# Shaping an antibody against a Sphingobium head-tail joining protein

The surface this antibody Fv covers is a patch of strands and loops, where nonpolar side chains lie among small, polar and charged residues. It belongs to a head-tail joining protein from an unclassified Sphingobium, possibly a single domain of it. All complexes here are computer models, and all binding outcomes are predicted from them rather than measured.

Target: MRPDEEAALADIRAAFSETVIYTGAGLASKPIPAVRMEDGAPAFQGAGSTLRKITFEIAQADLPSEPRKGDLLVSDGVECKVIDRTRRDDVAAWWLVVQA

Starting design: VH: DVQLQESGPSLVKPSQTLSLTCSVTGDSVTDGFWSWIRKFPGNRLEYMGYVNENGNSKYNPSLKSRISITRDTSKNQYYLDLNSVTTEDTATYYCANQLLEYWGQGTLVTVSA VL: DIVLTQSPATLSVTPGNSVSLSCRASQSVLYILHWYQQKSHESPRLLIKFANKRMSGIPSRFSGSGSGTDFTLSINSVETEDFGMYFCQQNFNQQFTFGGGTKLEIK

Folding the sequences together gives this model.
């Protein structure tokens, strides 16, 4: 990736990122930037509970090691578990599917 | 539900090592990180450290030369070892899960001659 | 280290009245601040996580607010079961610290 493409990607991520609290991949409740992707939806809704699936993009540089299923991600106080991961070397990121 | 239970001696002599066990049920010690906290006389809480999902530990800097937190995944237990104790280490010791939502009942450890 | 300063140290209240407990951080912890209640001879009980998210089973008279450095736990219409110690706790950026506590006692 050319240096100007890397800089532009970083600017785009900064513009669209939110802070999530990540536990796993060597981190303990660490605030890191993440980009929320639109395909999140509740997986189950019952009395007194809400389940939803959200996909987050997190830069590889922000995770000391590979994320795992079962890692914890808190977005705006909502606790989610990582249920799937996709390595995206083309954009130097992980795409993490999480479920509340 | 996750349950945690501290066990170990209630009395330790100065200069000895304080050793405690936390037994965990309802979750695996390989999932997330697992903490030790202590409460001094006078109601001051101190976070001591944790062992993470990979078996690596991180400690409160004030304790790092004396503390060891380890785990045994086959027993689903994790441990606190605090070396070279003094009377200032007299406290109630708690184990807790990574969100500090589930706590053990606490065990009072007195350090005296 | 991030220092949490709780005030007042002791708060005397008549049951039925409302109170607010303060927790101030020495630097921003975003919303990563939690509130605990500890009664005599019990383990700490998590009341509020992430500044304002009340835990399941916690009465609605408890609420949390604030962000950054200034945080408040509010108890509306204090009941006799609410007396005890209250602690704030933060874990911003892998540092874990507790406040010194506020004792809530009957007036």
């Amino acid at each position: 990736m050319r240096p100007d493409e890397e800089a532009a990607l970083a600017d785009i991520r900064a513009a669209f990122s939110e802070t999530v609290i990540y536990t796993g991949a060597g981190l303990a409740s660490k605030p890191i930037p993440a980009v929320r992707m639109e395909d999140g939806a509740p997986a189950f809704q019952g009395a007194g509970s809400t389940l939803r699936k959200i996909t987050f993009e997190i830069a590889q540089a922000d995770l000391p090691s590979e994320p795992r299923k079962g890692d914890l991600l808190v977005s705006d106080g909502v606790e989610c578990k990582v249920i799937d991961r996709t390595r995206r070397d083309d954009v130097a990121a992980w795409w993490l599917v999480v479920q509340a | 539900d996750v349950q945690l239970q501290e066990s170990g001696p209630s009395l330790v002599k100065p200069s000895q090592t304080l050793s405690l066990t936390c037994s965990v049920t309802g979750d695996s010690v390989t999932d997330g990180f697992w903490s030790w906290i202590r409460k001094f006389p006078g109601n001051r809480l101190e976070y001591m450290g944790y062992v993470n999902e990979n078996g690596n530990s991180k400690y409160n800097p004030s304790l790092k030369s004396r503390i060891s937190i380890t785990r045994d995944t086959s027993k689903n237990q994790y441990y606190l070892d605090l070396n070279s104790v003094t009377t200032e280490d007299t406290a109630t010791y708690y184990c807790a899960n990574q969100l500090l939502e589930y706590w053990g009942q606490g065990t009072l450890v007195t350090v005296s001659a | 280290d991030i220092v949490l300063t709780q005030s007042p140290a002791t708060l005397s209240v008549t049951p039925g009245n409302s109170v607010s407990l303060s927790c101030r951080a020495s630097q921003s912890v975003l919303y990563i601040l939690h509130w605990y209640q500890q009664k005599s001879h019990e383990s700490p009980r998590l009341l509020i996580k992430f500044a304002n998210k009340r835990m399941s089973g916690i009465p609605s008279r408890f609420s949390g607010s604030g962000s950054g450095t200034d945080f408040t736990l509010s108890i509306n219409s204090v009941e006799t079961e609410d007396f005890g110690m209250y602690f704030c706790q933060q874990n911003f950026n892998q540092q874990f610290t507790f406040g010194g506590g506020t004792k809530l006692e009957i007036k």

Numbering is sequential along each chain. Antibody residues are marked heavy or light, and unmarked residues are the target's.

## Variant 1

Light N93, in CDR-L3, rests against P31. Is predicted binding lower or higher after light N93->S?

Result: Much lower. No reliable pose emerges, so the cause is uncertain, but serine may be too short to cover the proline.

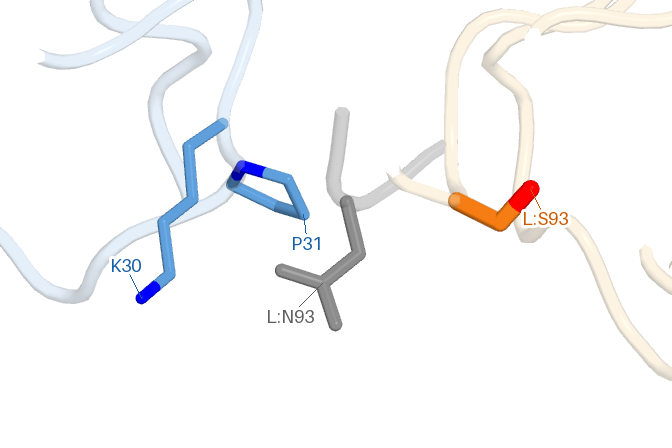
Light N93->S near K30 and P31, overlaid on the earlier pose, with the old side chain gray, the new one orange and the target blue. Each close-up shows one of several predicted models, with close polar atoms joined by dashes; a bond that most other predictions lack is treated as absent in the text.

## Variant 2

Light F92 also leans on P31. How should light F92->M rank against the best design so far in predicted binding?

Result: Below it, with an uncertain pose. Aromatic rings stack well against proline, and flexible methionine may be a poor substitute.

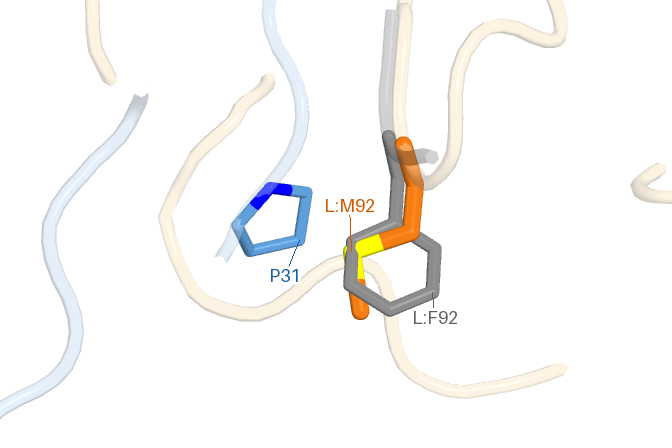
Light F92->M beside P31.

## Variant 3

Heavy N54 grazes G26, S65 and R68, light I32 meets I21, and light K53 brushes G77. Up, down or flat: predicted binding after heavy N54->K, light I32->N and light K53->F?

Result: Sharply down, without a dependable pose. Lysine near positive R68 or a polar residue against I21 could hurt, but the substitutions cannot be separated.

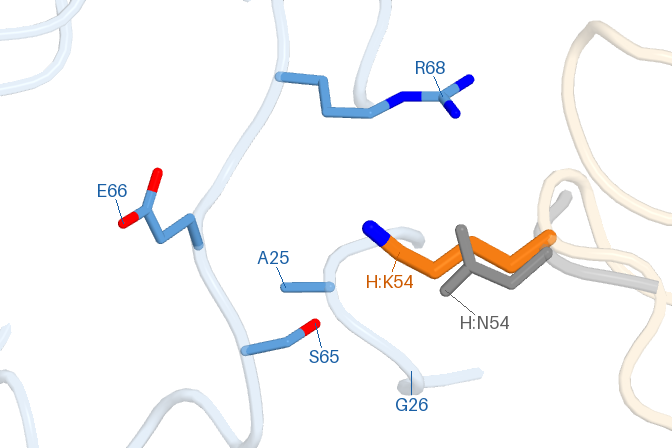
Heavy N54->K near G26, S65 and R68, overlaid on the earlier pose.

## Variant 4

Heavy D31 skims R68, heavy F33 lies against T23 and A28, and light K53 brushes G77. What is the predicted effect of heavy D31->Y, heavy F33->N and light K53->L on binding?

Result: Negative, and strongly so. The model cannot place the antibody reliably, and no single substitution can be blamed.

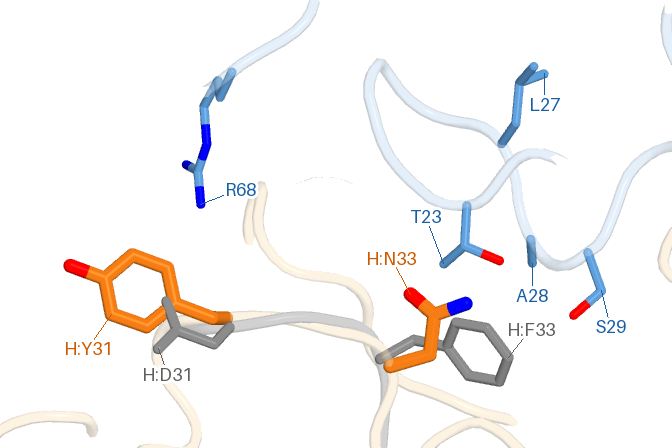
Heavy F33->N and D31->Y near T23, A28 and R68, overlaid on the earlier pose.

## Variant 5

Heavy Y50, in CDR-H2, covers A28. Would heavy Y50->K be expected to bind any differently from the best design so far?

Result: Yes, far more weakly, and the pose is unresolved. Alanine's methyl group probably suits an aromatic face better than a flexible, charged chain.

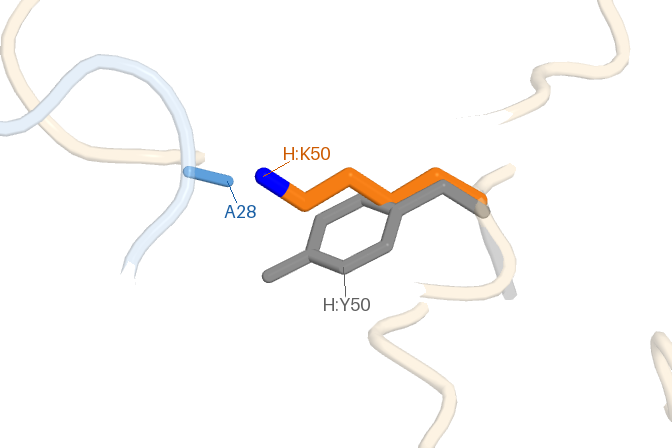
Heavy Y50->K beside A28, overlaid on the earlier pose.

## Variant 6

Light N93 touches P31, and glutamine would carry the same amide one carbon farther out. Is predicted binding lower or higher after light N93->Q?

Result: Much lower, with no trustworthy pose. An amide alone seems insufficient, so length may matter.

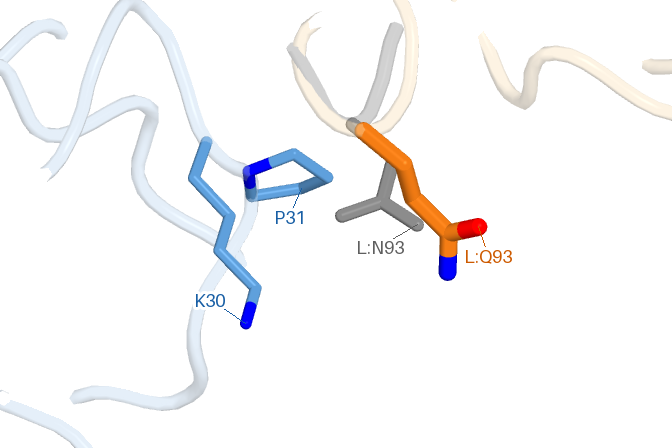
Light N93->Q near K30 and P31.

## Variant 7

Threonine would put a compact, branched side chain where light N93 meets P31. Where should light N93->T rank in predicted binding?

Result: Far below the best design so far, again without a settled pose. Being small and polar is apparently not enough either.

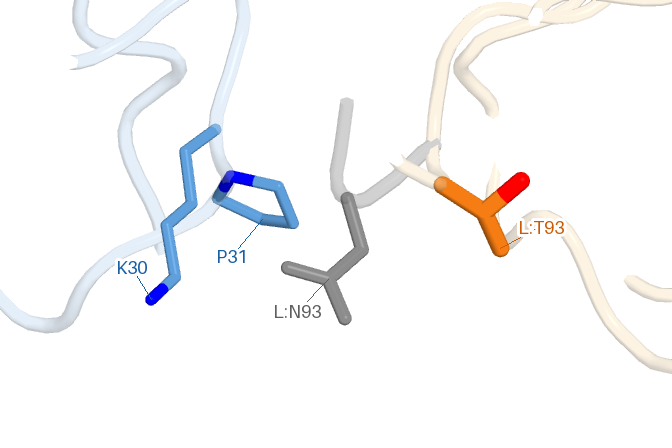
Light N93->T near K30 and P31, overlaid on the earlier pose.

## Variant 8

Heavy T30 hydrogen-bonds to R68 through its own backbone. Heavy E53 contacts G24 and R68 and bonds to the backbone of A25 and G26, though it sits near like-charged D71. Light K49, in the framework, forms a salt bridge with E79. Up, down or flat: predicted binding after heavy T30->I, heavy E53->I and light K49->S?

Result: Steeply down, and no pose is convincing. Isoleucine cannot make glutamate's side-chain hydrogen bonds, nor serine a salt bridge, but the share of each substitution is unknown.

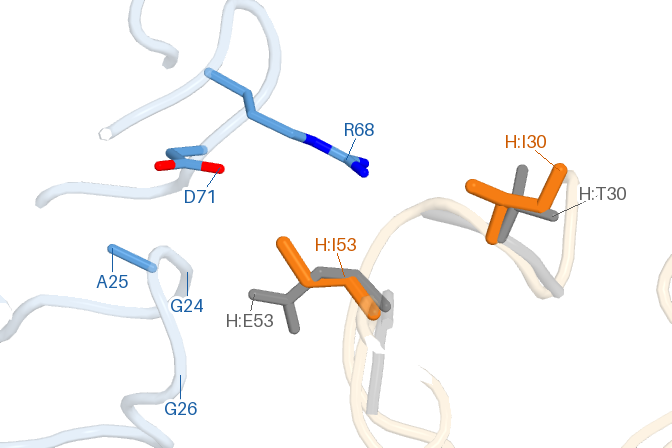
Heavy E53->I and T30->I near A25, G26, R68 and D71, overlaid on the earlier pose.

## Variant 9

Heavy Q98, in CDR-H3, lightly touches T23 and L72. Light N91 hydrogen-bonds to S29, and light F92 leans on P31. What is the predicted effect on binding of heavy Q98->L, light N91->D and light F92->Y?

Result: Positive, and all three are carried forward. Heavy L98 settles against A28, while light D91 and Y92 keep their predecessors' partners. Heavy F33 reaches L27 and heavy N54 bonds to R68, though heavy E53 releases G26. Extra nonpolar cover for A28 may help, but the gain belongs to the set.

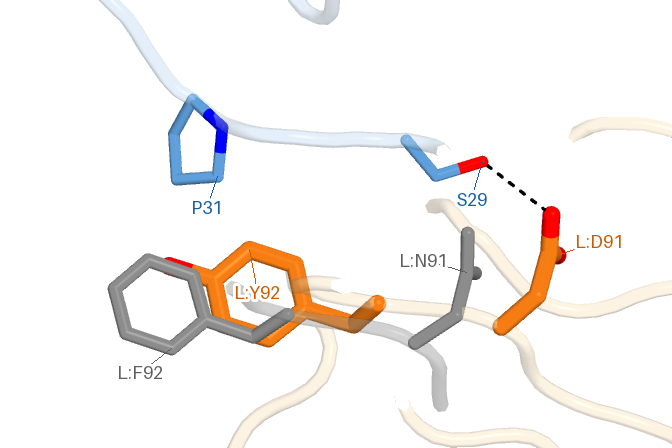
Light F92->Y and N91->D beside P31 and S29.

## Variant 10

Heavy D31, in CDR-H1, now has no lasting contact with the target. Would heavy D31->S change predicted binding?

Result: No, essentially not. Serine makes no consistent contact either, which probably explains the tie. Aspartate stays.

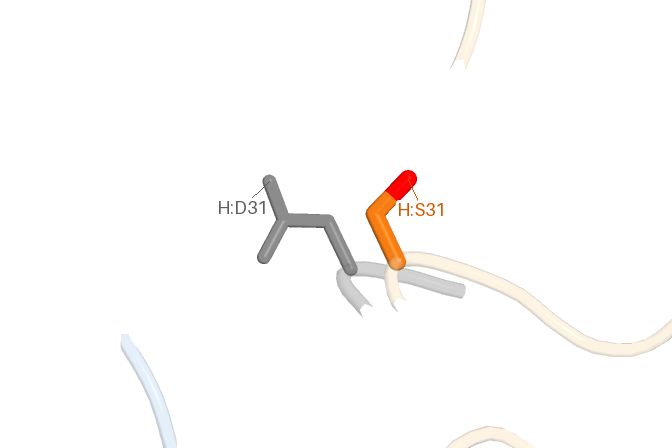
Heavy D31->S, with no target residue close enough to draw.

## Variant 11

Heavy F33 now lies against T23, G24, L27 and A28. Is predicted binding lower or higher after heavy F33->G?

Result: Much higher, making this the best design so far. Glycine has no steady contact, but heavy E53 regains its bond to the G26 backbone and no longer sits close to D71. Heavy L99 loses touch with L72. The ring may have been crowding the target loop, so a contact is not necessarily a benefit.

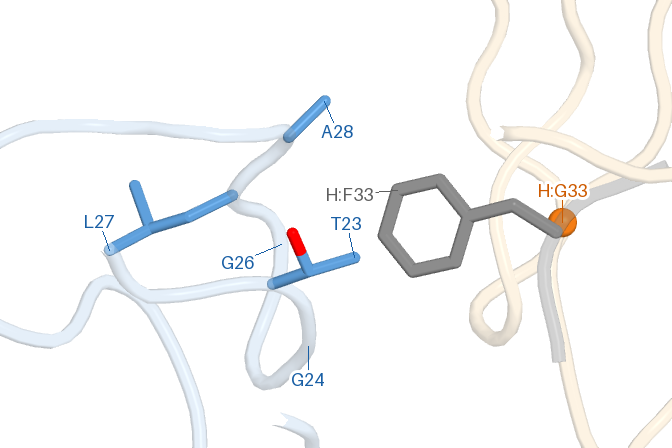
Heavy F33->G near T23, G24, L27 and A28.

## Variant 12

Heavy L99 rests on T23 and light I32 on I21, while light D91 nestles against S29 and hydrogen-bonds to it. How should heavy L99->I, light I32->T and light D91->G together rank in predicted binding?

Result: Below the best design so far. Heavy I99 meets L72 instead, light T32 still touches I21, and light G91 holds S29 through its backbone alone. Light Y31 trades its G77 backbone bond for contact with I21, light K53 meets G77, and light F50 leaves E79. The lost side-chain bonds may matter, though no substitution is isolated.

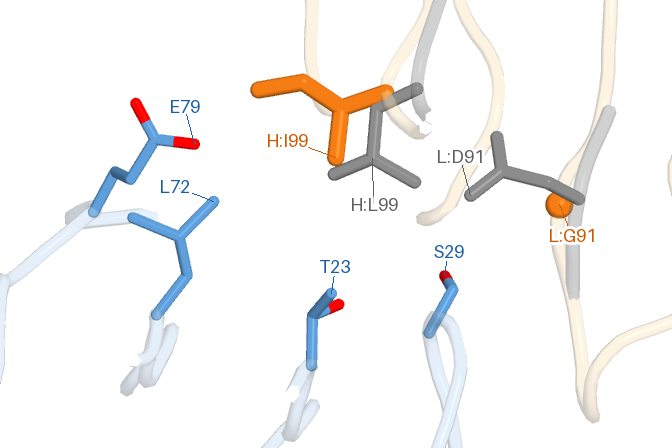
Heavy L99->I and light D91->G near T23, S29 and L72.

## Variant 13

Light Q94 contacts A28 and K30, and bonds to the A28 backbone through both its backbone and its side chain. Up, down or flat: predicted binding after light Q94->I?

Result: Far down. Isoleucine keeps the packing and the backbone bond but has no amide to bond with. Light D91 also switches to holding S29 by its backbone. Glutamine's amide probably anchors this loop in a way that nonpolar bulk cannot.

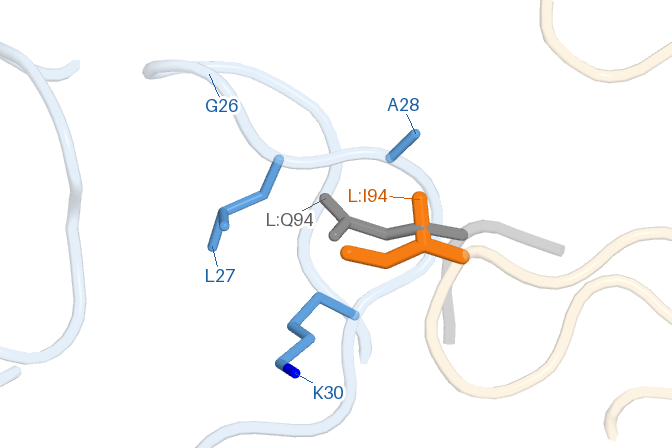
Light Q94->I beside A28 and K30.

## Variant 14

Heavy T30 bonds to R68 by its backbone, heavy E53 touches G24 and R68 and bonds to the A25 and G26 backbone, and light F50 covers V74 and E79. What is the predicted effect on binding of heavy T30->W, heavy E53->Y and light F50->K?

Result: Strongly negative. Heavy W30 keeps the backbone bond, heavy Y53 bonds to A25, R68 and D71 but not G26, and light K50 retains V74 while forming a salt bridge with E79. Light Y31 loses its G77 bond, and light D91 sits less snugly on S29. These mixed changes do not clearly explain so large a drop.

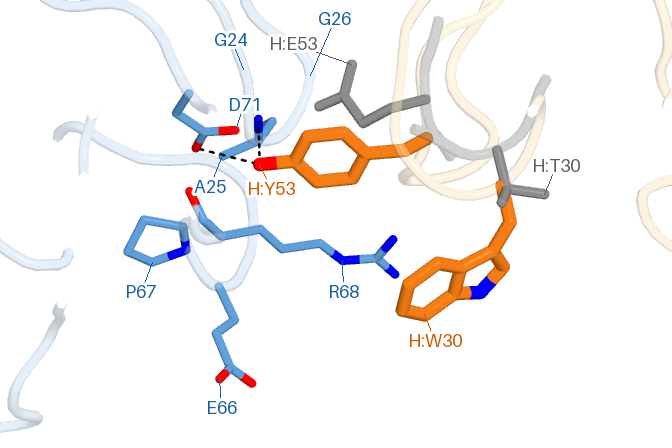
Heavy E53->Y and T30->W near A25, G26, R68 and D71.

## Variant 15

Light N93 touches P31 and now shares a backbone-to-backbone hydrogen bond with S29. Would light N93->D be expected to bind any differently?

Result: No, about the same, so asparagine stays. Aspartate keeps both contacts and adds a salt bridge with K30. Its near-identical shape probably preserves the fit, while the charge pair may only repay the cost of shedding water.

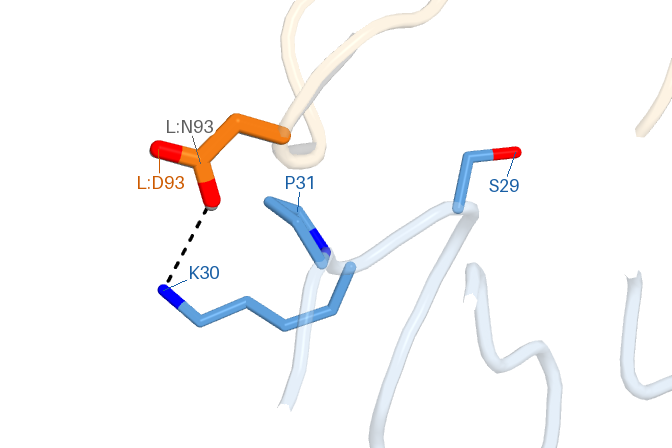
Light N93->D beside S29, K30 and P31.

## Variant 16

Leucine would offer a nonpolar side chain of similar size where light N93 meets S29 and P31. Is predicted binding lower or higher after light N93->L?

Result: Much lower. P31 contact survives, but the backbone bond with S29 disappears, as do light Q94's backbone bond with A28 and light Y31's bond to G77. A short, flat polar group may be needed to hold CDR-L3 in shape.

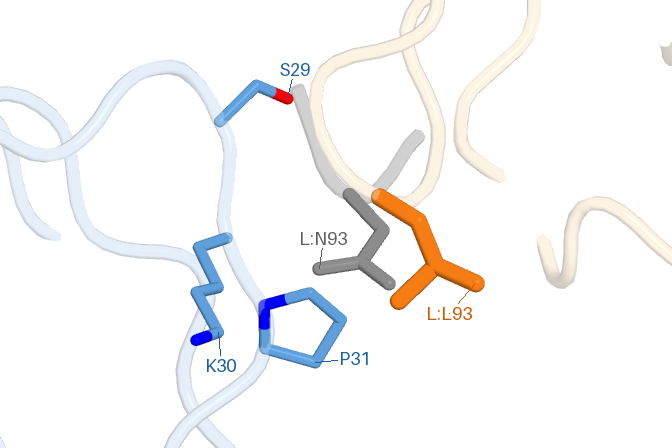
Light N93->L beside S29, K30 and P31.

## Variant 17

Heavy L99, in CDR-H3, rests on T23. Where should heavy L99->F rank in predicted binding?

Result: Below the best design so far. Phenylalanine touches both T23 and L72, so contacts alone do not explain the loss. The rigid ring may fit awkwardly.

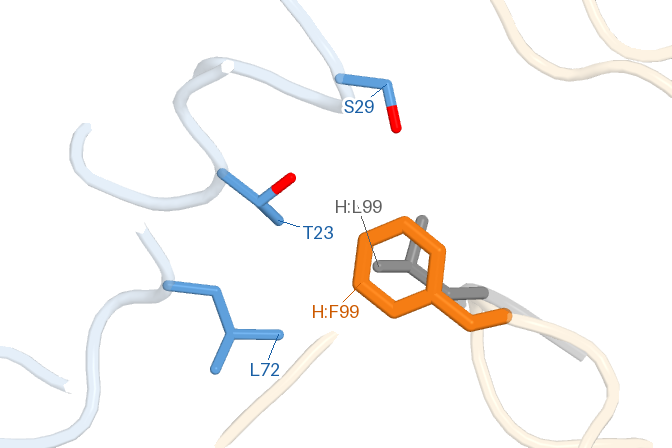
Heavy L99->F near T23 and L72.

## Variant 18

Glutamine is tried again at light N93, which touches P31 and bonds to S29, now with the retained substitutions in place. Up, down or flat: predicted binding after light N93->Q?

Result: Down. Glutamine keeps P31 but loses the backbone bond with S29, while light Y31 picks up I21. The extra length probably disturbs the backbone pairing.

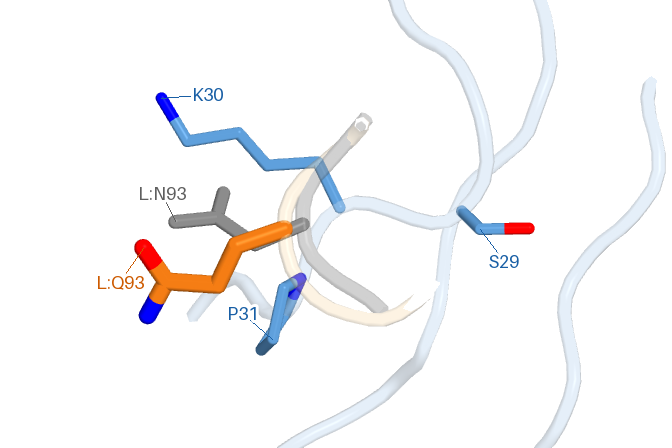
Light N93->Q beside S29, K30 and P31.

## What this target wants

The best design overall is variant 11, which carries heavy F33->G, heavy Q98->L, light N91->D and light F92->Y. It is predicted to bind far better than the starting design, with a confidently modelled interface.

Final design: VH: DVQLQESGPSLVKPSQTLSLTCSVTGDSVTDGGWSWIRKFPGNRLEYMGYVNENGNSKYNPSLKSRISITRDTSKNQYYLDLNSVTTEDTATYYCANLLLEYWGQGTLVTVSA VL: DIVLTQSPATLSVTPGNSVSLSCRASQSVLYILHWYQQKSHESPRLLIKFANKRMSGIPSRFSGSGSGTDFTLSINSVETEDFGMYFCQQDYNQQFTFGGGTKLEIK

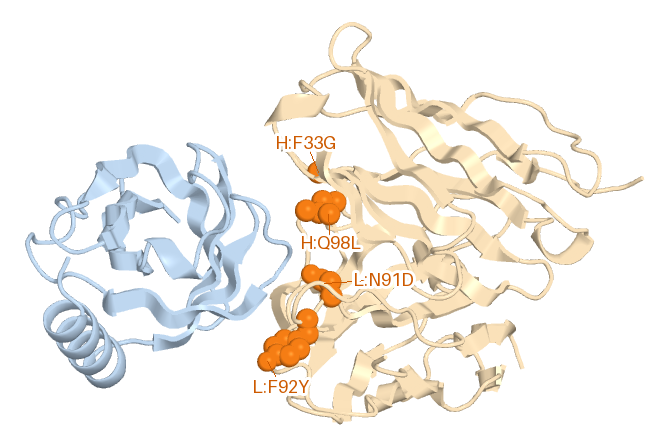
The final complex, with the target pale blue, the antibody pale orange and side chains that differ from the start as orange spheres.

The predictions favor a precise grip by CDR-L3 on the stretch from A28 to P31: glutamine at light 94 for the A28 backbone, asparagine or aspartate at light 93, and an aromatic ring at light 92 against P31. Light D91 bonds to S29, though it was never tested alone.

On the heavy chain, they favor tyrosine at 50 over A28, leucine at 99 against T23, and glycine at 33, which seems to leave room for the target loop. Other contacts have support only from combined substitutions: heavy L98 at A28, heavy E53 at the A25 and G26 backbone, heavy T30 and N54 at R68, light I32 at I21, light F50 at V74 and light K49 at E79.

The predictions argue against phenylalanine at heavy 33 or 99, lysine at heavy 50, methionine at light 92, isoleucine at light 94, and serine, threonine, glutamine or leucine at light 93. Overall, they favor preserving hydrogen bonds to the target's backbone over adding bulk or salt bridges.